# Designing a minibinder against D,D-heptose 1,7-bisphosphate phosphatase

A charged, loop-rich surface poses a chemical problem: its polar groups are already well served by water, and a binder must compensate for the water it displaces. The site on this bacterial D,D-heptose 1,7-bisphosphate phosphatase mixes lysines, arginines and carboxylates with aromatic rings and isoleucines. All structures and binding effects described here were predicted by computation, and none was measured in a laboratory.

The target sequence: MIKKRAIFLDRDGVINKKAKEHDYIKNWGEFEFLPHVADVISQLNKKFLVVVASNQQGISRGLMTLDDVNSIHANMKSELKKSNAIIDKIYVCPHYIKERCACRKPEPGMILQAAKELGIDLPNSYMIGDSITDIEAGKKAGCKTVLFGDTTAMQKVKPDFIARTILEIPNFIG

The starting 73-residue minibinder: KKFKLTLYDKFYDRLVTVTAEYDEEEKKWKMIEQRQDDDDDAPFYFDTEEELRKALEENKKEFKLLKEIEEEN

Predicted complex (target, then binder):
């Protein structure tokens, strides 16, 4: 029995630019890819499943619907496919933080569910995110962790790797 | 008039700062729940100060209150 390795990606701040302060990405018009994302995902596809794990509390807050988010993700996948970049599965936590769900990062529930559903070898997989909660979720799930972007979060968590740009990700992974 | 609560969320082991004030543009009371290490802080809006105060009390029930400030402008 052969388990697959995965790259888990946060969406906001890793794949696309974050929303404005105090807001969410609510429709495709607000979505803007960060540089080089498609090329790097295409490269990662050669050796890994690529799985998105995203907190989207705006759904439970009533600021957007699950259908809105699904539409964003359909467009996102369609654009990535033009560069031969494939996202194998997307997991979304729609819950308000006070619901105390098992899936909202820093809880590992989305990562653990993906591992169960897709047969993922978590110790040889990576969680890549730009926030402390991403790193904590990865650690709780037993993944290797990559802190992406601004290094100020490094003072509060100890990721296995740090990447300033997505272009560096293939350098860390075997 | 402004409100500020400093709270502790034991479940996530995080500080939560709740600020609230009247938003003259929206003509509503605006409350922001800023969670430590989390930038998911879209505002809540209330028509009345009474509704705002109920929301502040719900936060005090949910989290451990560390500090409370109410300032008049």
């Amino acid at each position: 029995m052969i388990k697959k390795r995965a790259i888990f990606l946060d969406r906001d701040g890793v794949i696309n630019k974050k929303a404005k302060e105090h807001d969410y990405i609510k429709n495709w018009g607000e979505f803007e890819f960060l540089p080089h994302v498609a090329d790097v995902i295409s490269q990662l596809n050669k050796k890994f499943l690529v799985v998105v794990a995203s907190n989207q509390q705006g759904i439970s807050r009533g600021l957007m619907t699950l259908d809105d988010v699904n539409s964003i993700h359909a467009n996102m996948k369609s654009e990535l496919k033009k560069s031969n970049a494939i996202i194998d599965k997307i997991y979304v936590c729609p819950h308000y933080i006070k619901e105390r769900c098992a899936c909202r990062k820093p809880e590992p529930g989305m990562i653990l569910q993906a591992a169960k559903e897709l047969g993922i070898d978590l110790p040889n997989s990576y969680m890549i995110g730009d926030s402390i909660t991403d790193i904590e979720a990865g650690k709780k799930a037993g993944c290797k962790t990559v802190l992406f972007g601004d290094t100020t979060a490094m003072q509060k968590v100890k990721p296995d790797f740090i990447a300033r740009t997505i272009l560096e990700i293939p350098n860390f992974i075997g | 008039k402004k409100f500020k609560l400093t709270l502790y969320d034991k479940f996530y082991d995080r500080l939560v700062t709740v600020t609230a004030e009247y938003d003259e543009e929206e003509k509503k009371w605006k409350m922001i729940e800023q969670r430590q290490d989390d930038d998911d802080d879209a505002p809540f809006y209330f028509d009345t100060e009474e509704e705002l105060r109920k929301a502040l009390e719900e936060n005090k029930k949910e989290f451990k209150l560390l500090k409370e400030i109410e300032e008049e402008n």

## Round 1: Glu33Arg

Glu33Arg was predicted to weaken binding greatly and was discarded. On the binder's third strand, Glu33 had formed a hydrogen bond with target Tyr96 and a salt bridge with target Lys98. The mutant could not be placed reliably on the target, so its contacts are unknown, but a positive charge facing Lys98 is a plausible cause.

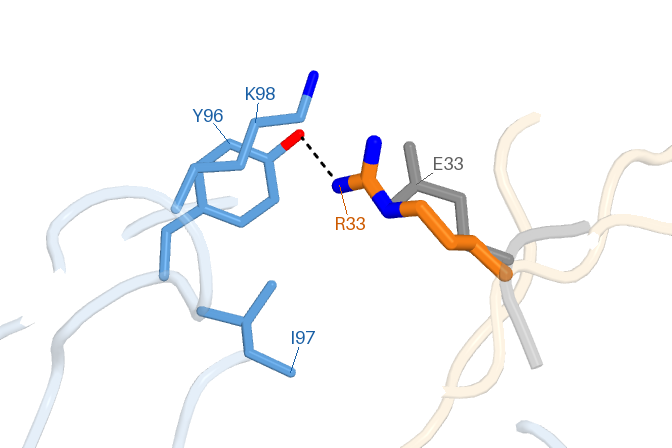
Glu33Arg beside target Tyr96, Ile97 and Lys98, with the old side chain gray, the new one orange and target residues blue. In every panel, a dashed line is a polar contact in that particular model; the text counts only contacts that most of the models share.

## Round 2: Asp41Asn

Asp41Asn made essentially no difference in silico and was not kept. In the binder's acidic loop, Asp41 had rested against target His22 and hydrogen-bonded to it. Asparagine did likewise and added a backbone hydrogen bond, suggesting that a neutral polar group sufficed here.

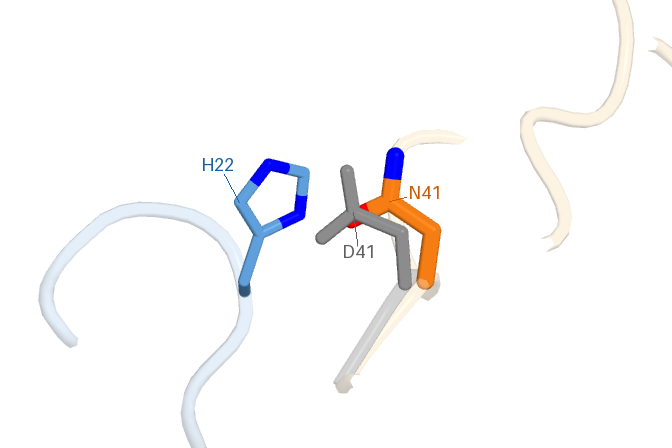
Asp41Asn with target His22.

## Round 3: Gln34Glu

Gln34Glu outperformed the starting design in silico and became the best design so far. Gln34, on the third strand, had lacked any lasting target contact. Glutamate settled against target His22, and binder Asp40 gained a backbone hydrogen bond to target Gln57. The extra negative charge may have suited this largely basic site.

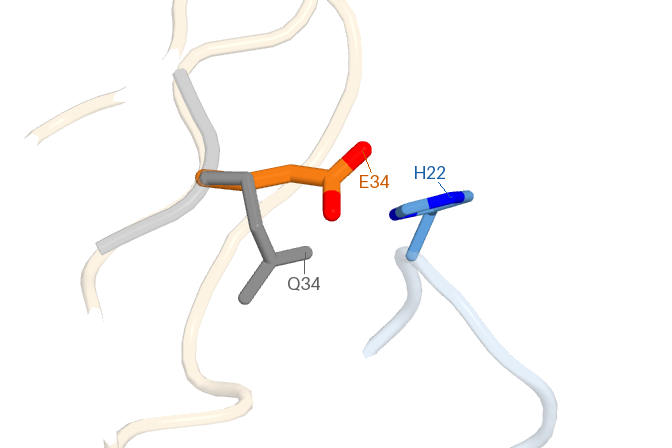
Gln34Glu with target His22.

## Round 4: Phe11Tyr

Predicted binding was about the same with Phe11Tyr, so phenylalanine stayed. Either ring, projecting from a binder loop, lay against target Arg100, and the added hydroxyl found no steady partner.

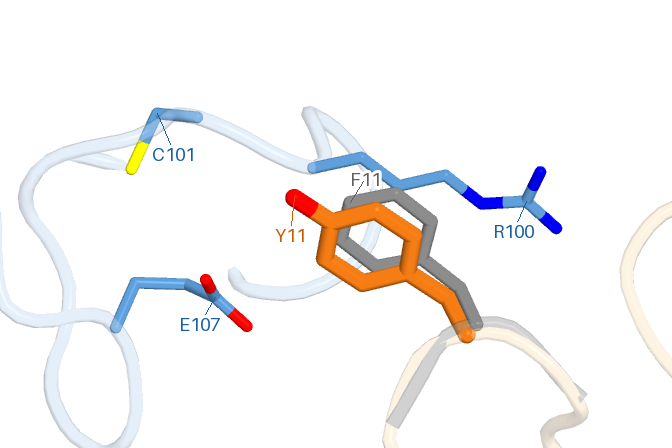
Phe11Tyr with target Arg100, Cys101 and Glu107.

## Round 5: Phe11Trp

Phe11Trp was likewise neutral in silico and was set aside. Tryptophan took over the contact with target Arg100. Aromatic rings often pair well with arginine, but a larger one brought no evident benefit.

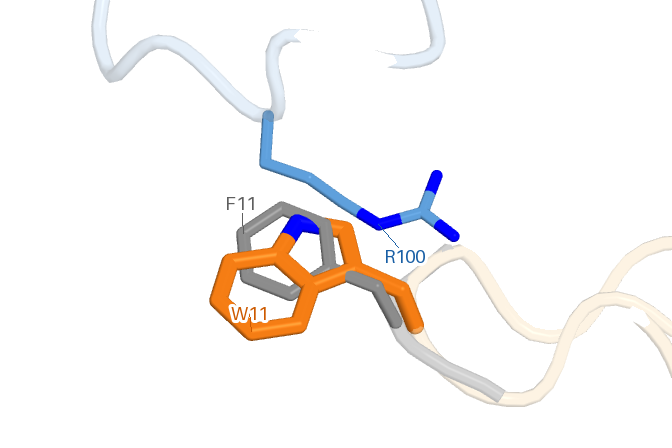
Phe11Trp with target Arg100.

## Round 6: Pro43Val

Pro43Val was expected to hurt binding and was dropped. Valine preserved this loop position's contact with target His22 and its backbone hydrogen bond to target Arg61. However, neighboring binder Ala42 lost its own backbone bond to Arg61 and its contact with target Tyr24. Proline's rigid ring may have helped hold the loop in shape.

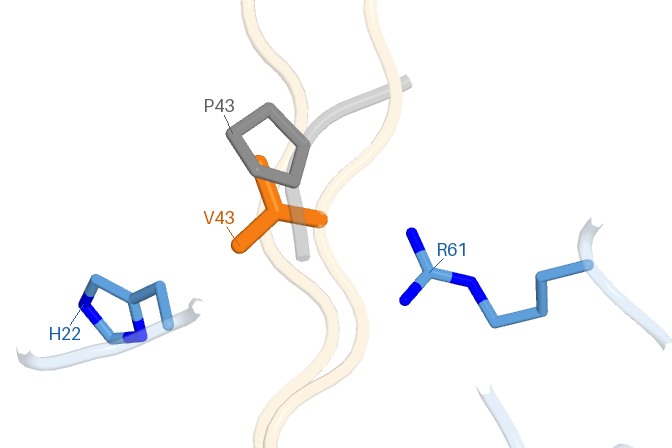
Pro43Val with target His22 and Arg61.

## Round 7: Ile32Leu/Glu33Phe

Ile32Leu/Glu33Phe was predicted to strengthen binding and became the best design so far. On the third strand, leucine maintained isoleucine's contact with target His22. Phenylalanine traded glutamate's polar bonds to target Tyr96 and Lys98 for nonpolar contact with Ile97 and Lys98, and binder Asp39 gained a hydrogen bond to target Asn55. Covering lysine's hydrocarbon stem may be worth more than an exposed salt bridge, although neither mutation was tested alone.

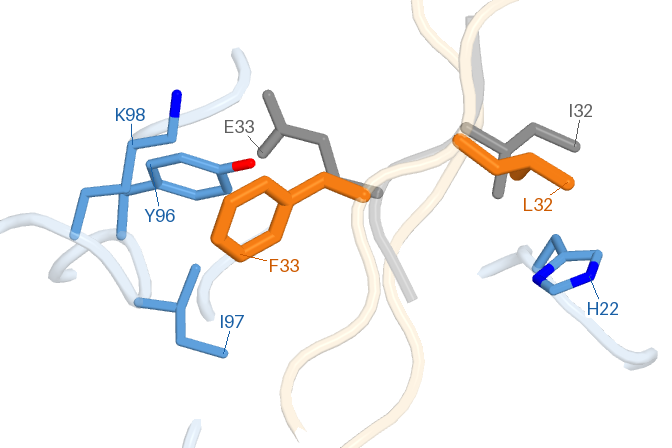
Ile32Leu/Glu33Phe with target His22, Tyr96, Ile97 and Lys98.

## Round 8: Asp37Val

Asp37Val underperformed badly in silico and was rejected. In the acidic loop, Asp37 had touched target Ile132 and formed a salt bridge with target Lys156. Valine retained only the Ile132 contact, and binder Asp38 also lost its salt bridge to target Arg104. The carboxylate probably helped anchor this stretch.

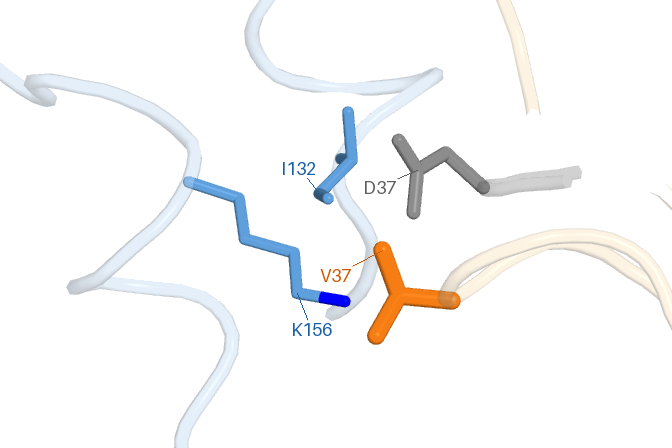
Asp37Val with target Ile132 and Lys156.

## Round 9: Phe11Leu/Leu32Val

A large loss of binding was predicted for Phe11Leu/Leu32Val, and neither mutation was kept. Leu11 still met target Arg100, and Val32 still met target His22. Elsewhere, binder Glu34 approached the like-charged target Glu21, while binder Phe33 and Asp38 left target Ile97. The smaller side chains may have seated the binder differently, but the blame cannot be divided between them.

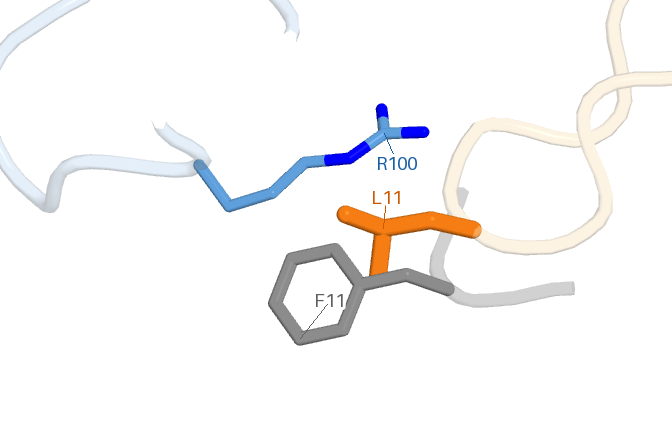
Phe11Leu, from the double mutant, with target Arg100.

## Round 10: Phe11Arg

Phe11Arg was predicted to weaken binding and was not adopted. Arginine gained a salt bridge to target Glu107 and a hydrogen bond to the backbone of target Cys101, but put a positive charge against target Arg100, where the neutral ring had been. That repulsion, along with hydrogen bonds lost in the acidic loop, may have outweighed the gains.

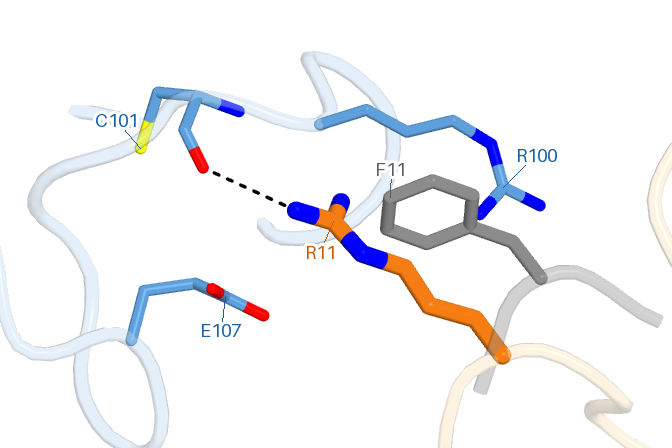
Phe11Arg with target Arg100, Cys101 and Glu107.

## Round 11: Arg35Trp

Arg35Trp was expected to help binding and was carried forward as the best design so far. Arg35, on the third strand, had touched target Ile97 while sitting near the like-charged target Arg104. Tryptophan removed that pairing and spread across target Ile97 and Lys98, as binder Phe33 gave up its Ile97 contact. Both relief of repulsion and a broad nonpolar face could explain the gain.

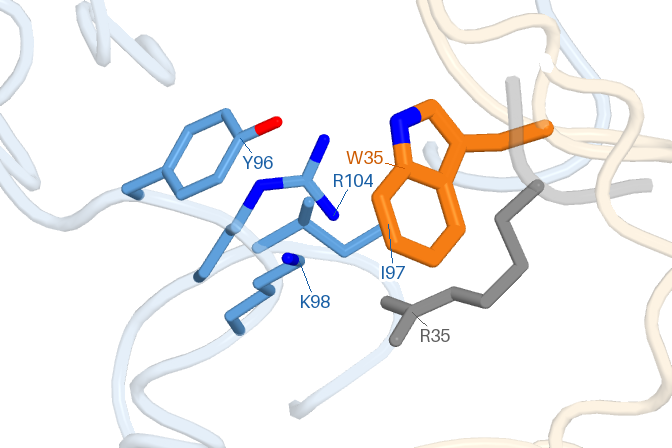
Arg35Trp with target Tyr96, Ile97, Lys98 and Arg104.

## Round 12: Phe11Asn

Phe11Asn left predicted binding roughly unchanged and was not retained. Asparagine only grazed target Arg100, so the ring's closer contact seemed dispensable. This also suggests that losing the ring did not by itself account for rounds 9 and 10.

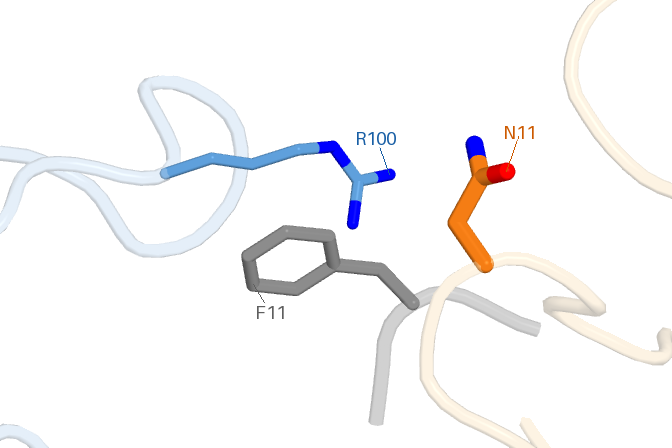
Phe11Asn with target Arg100.

## Round 13: Tyr12Phe

Tyr12Phe underperformed in silico, and tyrosine stayed. This loop residue had only brushed target Ile97, Arg100 and Glu107, whereas phenylalanine lay firmly against Ile97 and Arg100. Yet binder Asp39 lost its hydrogen bonds to target Asn55 and Thr133. Closer contact here may have come at the acidic loop's expense.

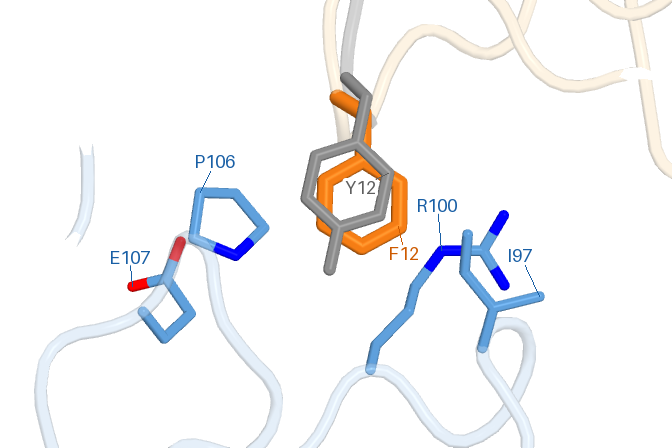
Tyr12Phe with target Ile97, Arg100, Pro106 and Glu107.

## Round 14: Pro43Val

Tried on the newer design, Pro43Val was expected to hurt binding severely and was again dropped. Valine kept the backbone hydrogen bond to target Arg61 and added contact with target His22, but binder Phe33 left target Lys98 and binder Asp39 lost its bond to target Asn55. These distant losses fit a shaping role for proline.

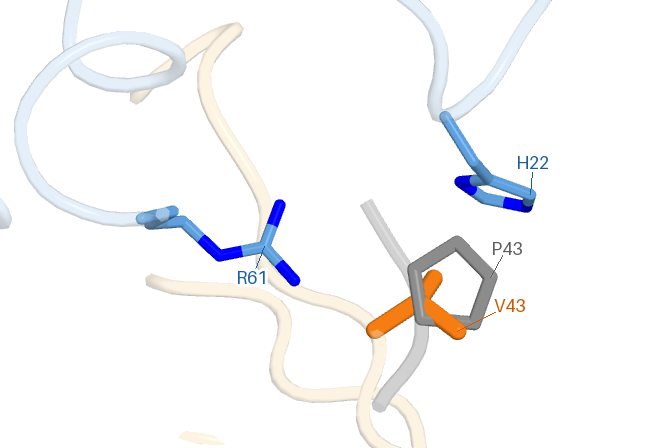
Pro43Val with target His22 and Arg61.

## Round 15: Asp38Glu/Glu62Gln

Asp38Glu/Glu62Gln fell far behind in silico and was discarded. Binder Asp38 had touched target Ile97 and Thr133 and formed a salt bridge with Arg104, while Glu62, on the binder's helix, had paired with target Lys98. Neither replacement held a steady contact, and the binder shifted on the target. The longer loop side chain, the lost helix charge, or both could have been responsible.

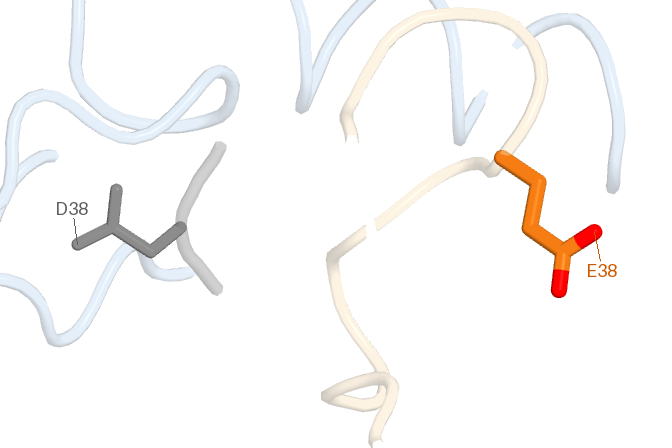
Asp38Glu, with the old binder overlaid on the new pose and no target residue close enough to draw.

## Round 16: Asp37Ile/Asp41Ala

Asp37Ile/Asp41Ala was predicted to weaken binding sharply and was rejected. Isoleucine touched target Thr133 in place of Ile132 and gave up the Lys156 salt bridge. By now, binder Asp41 had hydrogen bonds to target Gln57 and Tyr96 and a salt bridge to Arg61, but alanine kept only the backbone bond to target His22. The result agreed with round 8, though it did not isolate the cost of either mutation.

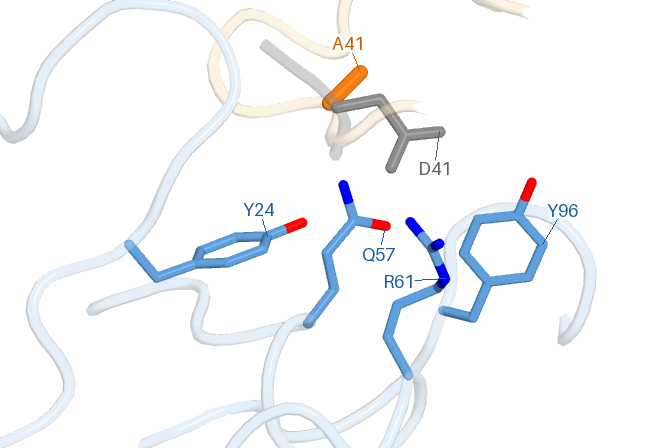
Asp41Ala, from the double mutant, with target Tyr24, Gln57, Arg61 and Tyr96.

## Round 17: Asp39Lys

Asp39Lys was expected to hurt binding and was not kept. In the acidic loop, Asp39 had hydrogen-bonded to target Asn55 and Thr133. Lysine merely skimmed target His22, and binder Asp40 lost its hold on that histidine. A long, positive side chain was probably a poor substitute for a short hydrogen-bond acceptor.

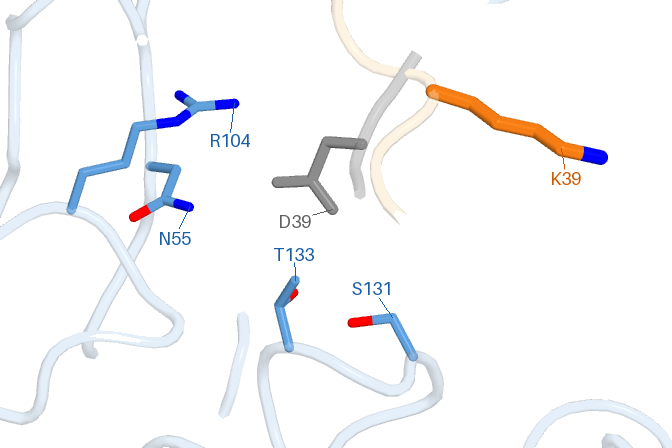
Asp39Lys with target Asn55, Arg104, Ser131 and Thr133.

## What this target wants from a binder

The best design overall came from round 11 and carried Ile32Leu/Glu33Phe/Gln34Glu/Arg35Trp, all on the third strand. It far outperformed the starting design in silico, and its interface was modelled with confidence.

The final sequence: KKFKLTLYDKFYDRLVTVTAEYDEEEKKWKMLFEWQDDDDDAPFYFDTEEELRKALEENKKEFKLLKEIEEEN

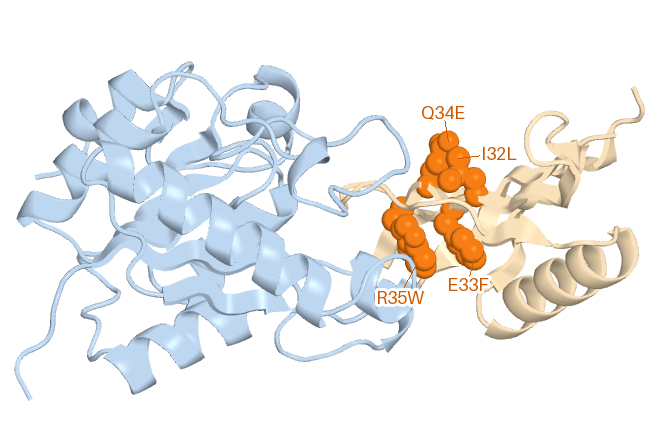
The final complex, with the target pale blue, the binder pale orange and side chains that differ from the start as orange spheres.

The predictions favored a nonpolar strand face, with binder Leu32 against target His22 and aromatic rings at 33 and 35 covering target Lys98 and Ile97. Glutamate was preferred to glutamine at 34, although its direct contact did not persist. Binder Glu62 supplied a countercharge for Lys98.

They also favored keeping the short carboxylates of the binder's loop: Asp37 for target Lys156, Asp38 for Arg104, Asp39 for Asn55 and Thr133, and Asp40 for His22. The clearest evidence came from positions 37 and 39, while Asp40 was never mutated. Binder Asp41 reached target Gln57, Arg61 and Tyr96, though asparagine had served equally well early on. Proline was preferred at 43 and tyrosine at 12, whereas position 11 tolerated aromatic rings or asparagine.

The predictions argued against positive side chains at binder positions 11, 33, 35 and 39, against branched nonpolar residues at 37, and against gaining a local contact at the cost of the acidic loop's polar network.